User: What is the target, and where does the binder sit?

Reply: It is an arsenate reductase from Pseudomonadota. The site covers a helical stretch rich in charged residues, neighboring strands and loops, and the N-terminus.

User: The binder is a nanobody, and both chains are numbered sequentially.

Target: MSYTILHNPNCSTSRKGLDLLKEAGVEPEVRKYMNATERLSVEELKDIAKMMGGVSPRAFMRAKDAPAAGIDADSSDEAIFEAMAENPKLIQRPIGIKGKKAVLGRPPEDLLKLV

Starting binder: QVQLQESGGGLVQAGGSLRLSCAASGSTDNILAEGWYRQAPGKEREFVAGIYWDGDTYYADSVKGRFTISRDNAKNTVYLQMNSLKPEDTAVYYCAVRDLSDYFYGSSLGLIMSYWGQGTQVTVSS

Co-folded model of the target and the binder:
């Protein structure tokens, strides 16, 4: 199974994560989810949450961007998934995916847990 | 590649029950989730129920409490038990899978690709 990284090239943590994978001998598939043609759907985001161990989308949400996306402490998981699909900036990065497992690369070394 | 074969559709009176089956064959090791969708004439296809590889289930609000999805891993078969059927449940029911082999970026679609069955008709008379 190949390794996929959900990557934002404008994010230093995302770049570090990609570099760490390459240094470990992994050539991941790169999904630049901020690009219009590579955006994550609600279904994909729910799958990612499931692959992280059945977490709330809050586990990989950027808190700083939540107010602009209309998300507060009372917002449901469904509302957050919908907001992430419409506003990909809300998604915390990088995210590593291999097989049926996903991990948030915060710190970026956590991406190596799937290697 | 995954091949899906649905069965168990038919005609039933309102308040009745049906059980649909979806047998999967081929390269099934990479299936992330299996599920049922339905499409009534002139309507968009809509999600009904799903089951993840680890047995967790999830349902559309319109069927929650009436429908139950389950899986027999030995037979690679997913079942949809439909109880308390209503005329608005009338549709062609499709089995579908989300496959990890196409989950990554690099596919032509940039999305998780699905495999679909041919569909089975469920008709609920009033």
């Amino acid at each position: 199974m190949s390794y996929t990284i959900l990557h934002n090239p404008n994010c230093s943590t995302s770049r570090k994560g990609l570099d760490l994978l390459k240094e470990a001998g992994v050539e991941p598939e790169v999904r630049k989810y901020m690009n219009a043609t590579e955006r994550l759907s609600v279904e994909e985001l729910k799958d990612i949450a499931k692959m992280m161990g059945g977490v709330s989308p809050r586990a990989f949400m950027r808190a700083k961007d939540a107010p602009a996306a209309g998300i507060d402490a009372d917002s449901s998981d469904e509302a957050i998934f919908e907001a992430m699909a419409e506003n990909p900036k809300l998604i915390q990065r990088p995210i590593g995916i291999k097989g049926k497992k996903a991990v948030l690369g915060r710190p970026p070394e956590d991406l190596l847990k799937l290697v | 590649q995954v091949q899906l074969q649905e069965s168990g559709g038919g005609l039933v009176q309102a308040g009745g029950s049906l059980r649909l089956s979806c047998a999967a064959s081929g390269s099934t090791d990479n299936i992330l989730a299996e599920g049922w969708y339905r499409q009534a004439p002139g309507k968009e296809r809509e999600f009904v129920a799903g089951i993840y590889w680890d047995g967790d289930t999830y349902y559309a609000d319109s069927v929650k409490g009436r429908f139950t999805i389950s899986r027999d891993n030995a037979k690679n078969t997913v079942y949809l038990q439909m109880n308390s059927l209503k005329p608005e449940d009338t549709a062609v029911y499709y089995c579908a899978v989300r496959d990890l082999s196409d989950y990554f970026y690099g596919s032509s679609l940039g999305l998780i690709m699905s495999y679909w069955g041919q569909g089975t008709q469920v008709t609920v008379s009033s």

How much is measured?

Reply: Nothing: every structure and outcome here comes from a computer model, with no experiment behind it.

User: What does Y to G at position 52, in CDR2, do?

Reply: It is predicted to diminish binding sharply. Y52 hydrogen-bonds to the target's D47 and lies against K50. Glycine can do neither, and the variant has no reliable placement.

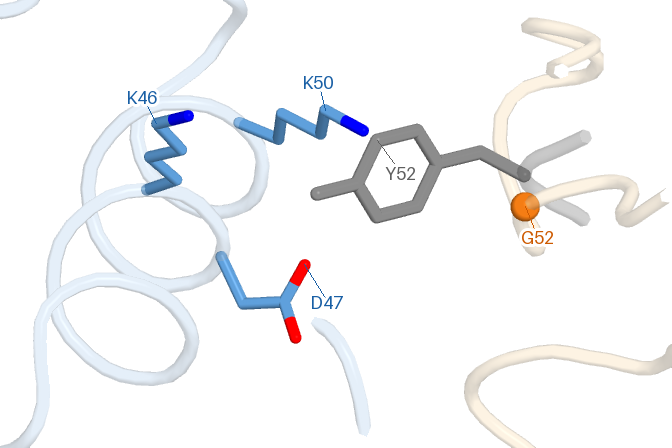
Y to G at position 52 near K46, D47 and K50, with the old side chain gray, the new orange and target residues blue. The close-ups each come from a single predicted structure, whose polar contacts are dashed; only those that persist from model to model count as bonds in the text.

User: And Y to T at position 103, in CDR3?

Reply: Predicted binding is about level. Y103 touches the target's D47 and hydrogen-bonds to the E44 backbone, whereas threonine only grazes E29. The binder shifts and its I31 gains a backbone bond to the target's K100, perhaps compensating. The parent sequence stays.

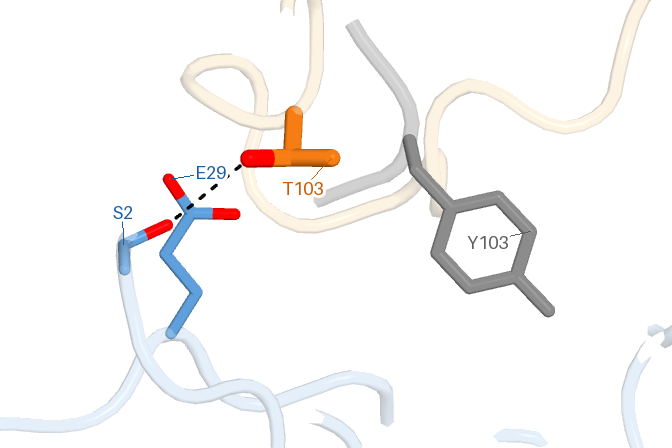
Y to T at position 103, with the target's S2 and E29.

User: What about D to E at position 56, in CDR2?

Reply: That is a predicted loss. D56 forms a salt bridge with the target's K50, and with glutamate the docking becomes uncertain. The charge is the same, so side-chain length probably matters.

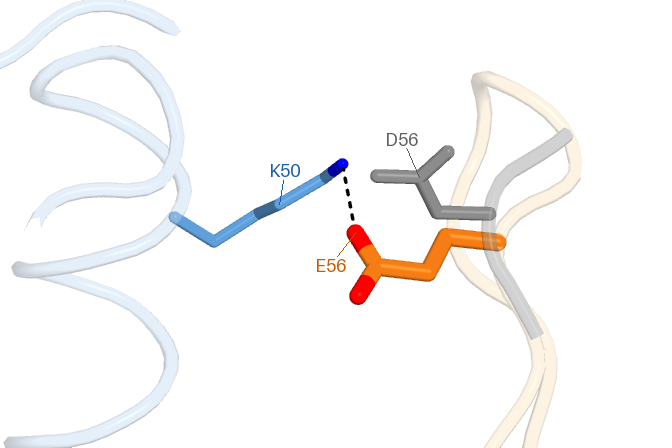
D to E at position 56, with the target's K50.

User: L to F at position 111, in CDR3?

Reply: This variant is predicted to bind better and becomes the parent sequence. Leucine has no lasting contact, while phenylalanine reaches the target's L6, I48, M51 and I97. The larger ring plausibly buries more of this hydrophobic patch. Meanwhile the binder's Y103 loses touch with the target.

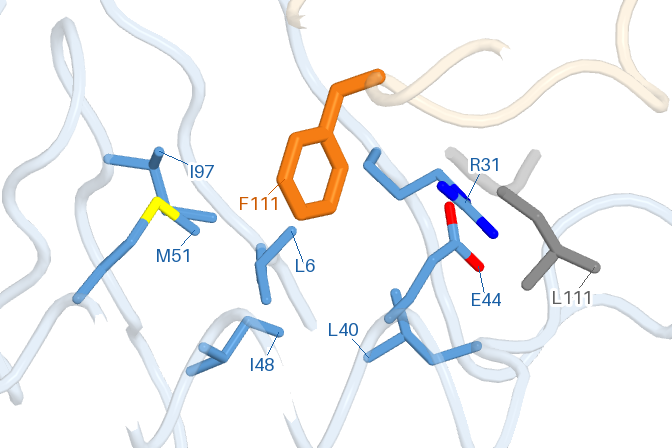
L to F at position 111, with target residues including L6, I48, M51 and I97.

User: How do D to T at position 102 and S to D at position 107 fare together?

Reply: These CDR3 changes are predicted to diminish binding. D102's hydrogen bond to the target's S2 disappears, as does S107's faint contact with T37. The binder shifts, and its F111 leaves the target's I48 and I97. Neither change can be blamed alone.

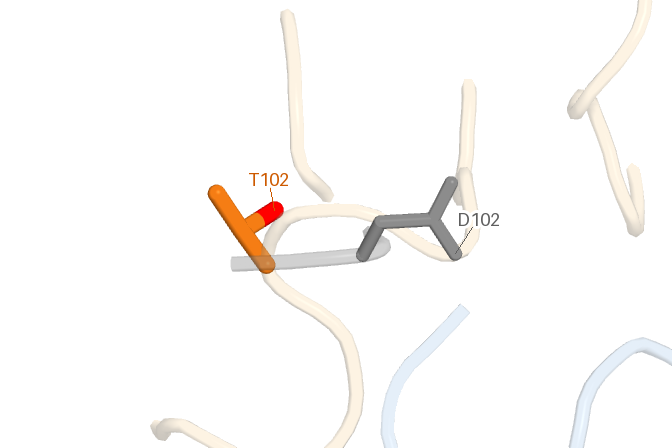
D to T at position 102, with no target residue close enough to show.

User: I to P at position 31, in CDR1, with Y to R at position 103?

Reply: The prediction is essentially unchanged, so neither is kept. Proline, lacking an amide hydrogen, loses I31's backbone bond to the target's K100, but the binder's N30 bonds there instead. Neither residue at 103 holds a contact.

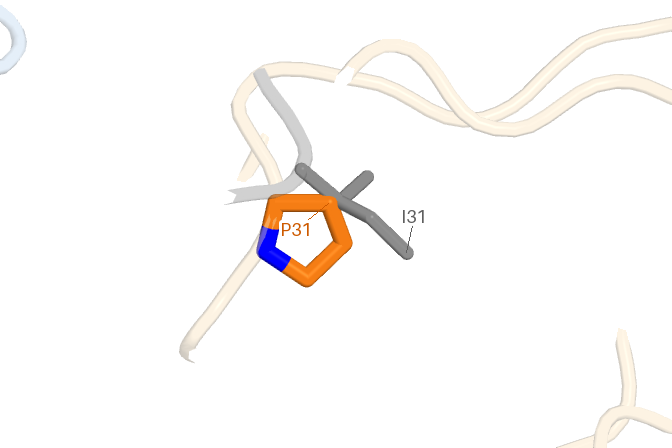
I to P at position 31, with no target residue close enough to show.

User: G to R at position 110, in CDR3?

Reply: The variant is predicted to bind worse. Glycine brushes the target's R31 and E44, and arginine brushes only R31. Like charges might repel, but such faint contacts explain little.

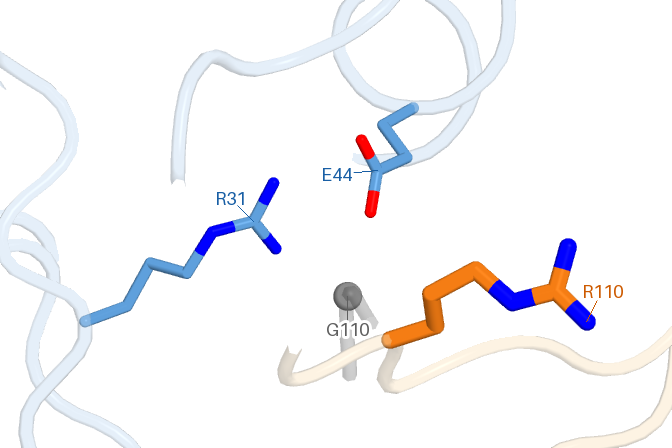
G to R at position 110, with the target's R31 and E44.

User: What if L to V at position 109 accompanies G to R at position 110?

Reply: The pair gives a predicted gain, and both enter the parent sequence. L109 has no stable contact, but valine nestles against the target's E29, V30 and R31, with a backbone hydrogen bond to R31. R110 still only skims R31. Since arginine alone is unfavorable, valine appears to make the difference, perhaps because its branched shape suits pairing with a strand.

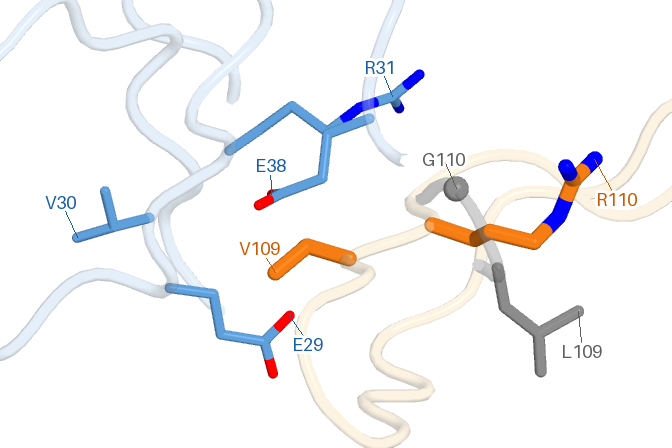
L to V at position 109 and G to R at position 110, with the target's E29, V30, R31 and E38.

User: L to N at position 100, in CDR3?

Reply: A large predicted loss follows. Leucine rests against the target's M1, G99 and K100, while asparagine keeps only M1. The binder shifts and its D102 loses the bond to the target's S2. A polar amide probably suits this spot less than a hydrophobic side chain.

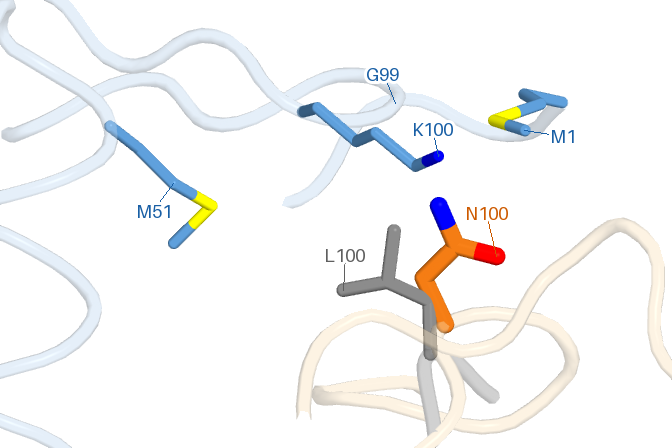
L to N at position 100, with the target's M1, M51, G99 and K100.

User: S to G at position 108, also in CDR3?

Reply: This is predicted to diminish binding. Serine hydrogen-bonds to the backbone of the target's T37; glycine makes no lasting contact, and the binder's V109 slips off the target's V30. The hydroxyl may steady this stretch.

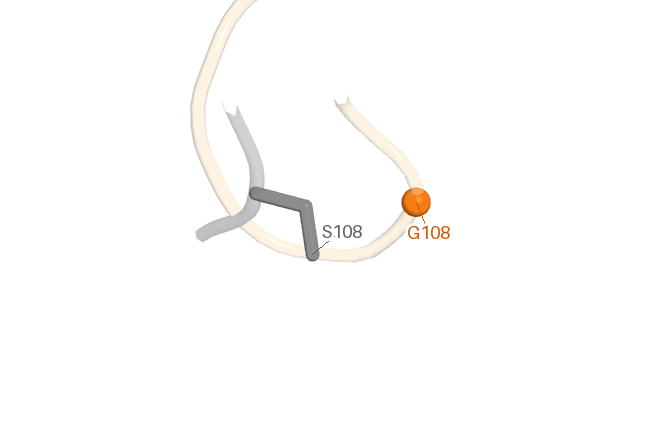
S to G at position 108, with no target residue close enough to show.

User: R to P at position 98, where CDR3 begins?

Reply: It is predicted to bind far worse, with no dependable docking. R98 forms salt bridges with the target's E43 and D47. Proline removes that charge and may also distort the loop.

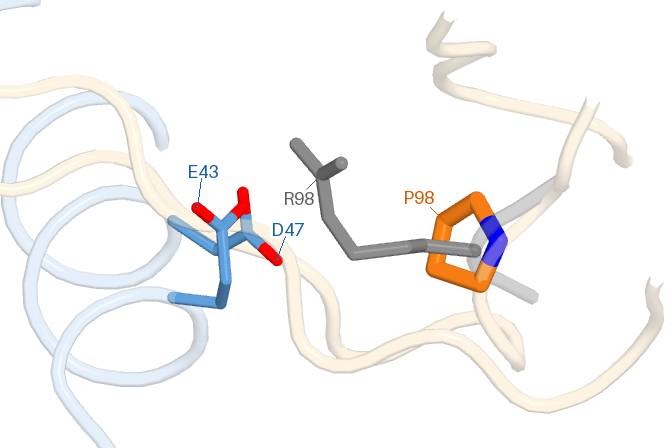
R to P at position 98, with the target's E43 and D47.

User: N to F at position 30, in CDR1, plus V to W at position 109?

Reply: Together they bring a large predicted loss. Position 30 touches the target's M1 either way, but tryptophan loses valine's contacts with E29, V30 and R31. The binder's F111 also leaves the target's L40. Tryptophan may be too bulky, though neither change is tested alone.

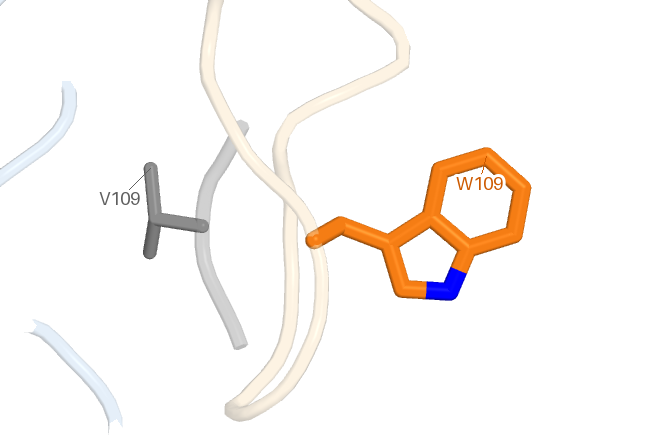
V to W at position 109, with no target residue close enough to show.

User: And V to F at position 109?

Reply: This change is predicted to boost binding and is carried forward. Phenylalanine gives up the target's V30 but reaches T4, keeping E29 and the backbone bond to R31. The binder's R110 now hydrogen-bonds to the target's T37 backbone, despite lying near the like-charged R31. The ring seems to fit the strand surface well.

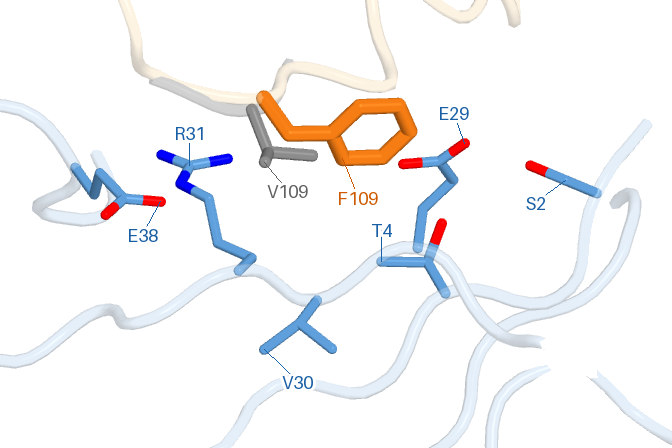
V to F at position 109, with target residues including T4, E29, V30 and R31.

User: D to L at position 99, in CDR3?

Reply: A predicted gain, so it joins the parent sequence. Neither residue has a persistent contact with the target, leaving the result unexplained. An effect on the loop's shape or charge is possible.

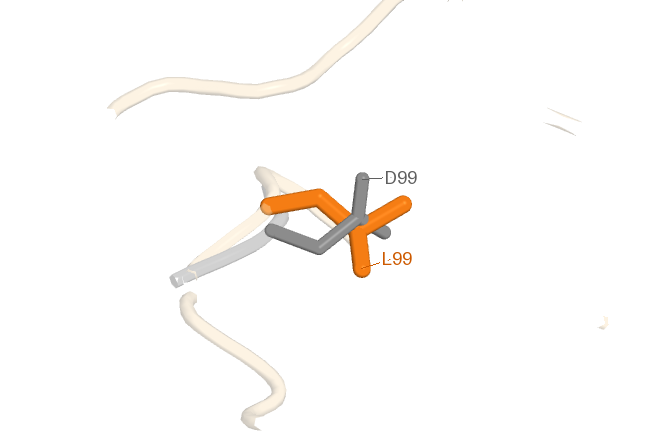
D to L at position 99, with no target residue close enough to show.

User: What about Y to R at position 103 by itself?

Reply: In this parent sequence it is predicted to bind much worse. Neither residue engages the target, yet the binder's D102 and S108 lose their hydrogen bonds to the target's S2 and T37. The effect looks indirect and dependent on context, since the earlier variant pairing it with P31 comes out level.

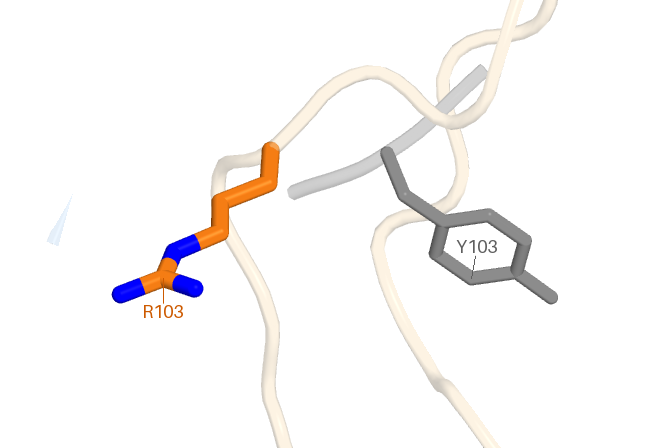
Y to R at position 103, with no target residue close enough to show.

User: F to V at position 109?

Reply: That is predicted to diminish binding greatly. Valine touches the target's V30 in place of T4 and E29. The binder's S108 loses the target's E38, and its R110 loses the T37 bond, suggesting that the ring helps position its neighbors.

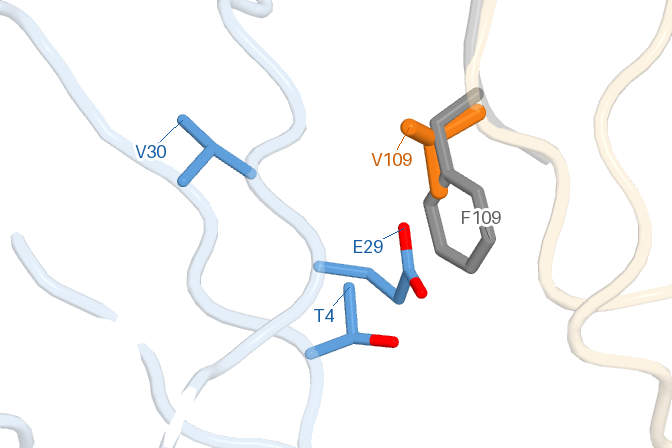
F to V at position 109, with the target's T4, E29 and V30.

User: Which design is best overall?

Reply: The one carrying D to L at position 99, L to F at position 109, G to R at position 110 and L to F at position 111. It is predicted to bind far better than the start, with a confidently modelled interface.

Final binder: QVQLQESGGGLVQAGGSLRLSCAASGSTDNILAEGWYRQAPGKEREFVAGIYWDGDTYYADSVKGRFTISRDNAKNTVYLQMNSLKPEDTAVYYCAVRLLSDYFYGSSFRFIMSYWGQGTQVTVSS

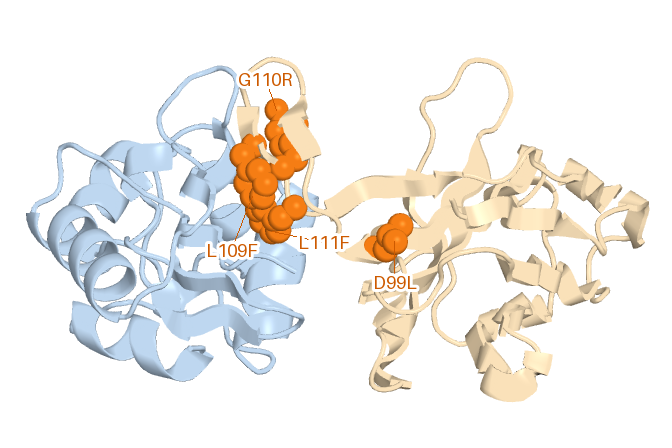
The final complex, with the target pale blue, the binder pale orange and the changed side chains as orange spheres.

User: So what does this target want from a binder?

Reply: At the target's helix, the predictions favor complementary polar groups: the binder's R98 against E43 and D47, Y52 against D47 and K50, and a short acid at 56, alongside D54, against K50.

In CDR3 they favor hydrophobic side chains: L100 against the target's M1, G99 and K100, F109 against T4 and E29, and F111, finally against L40 and I97. The binder's S108 and D102 add hydrogen bonds to the target's T37 and S2. Leucine is favored at binder position 99 without direct contact, while R110 has support only alongside a change at 109.

In the binder, the predictions argue against glycine at 52 or 108, glutamate at 56, proline at 98, asparagine at 100 and, in the final context, arginine at 103 or valine at 109. Tryptophan at 109 is suspect too, though it appears only with another change.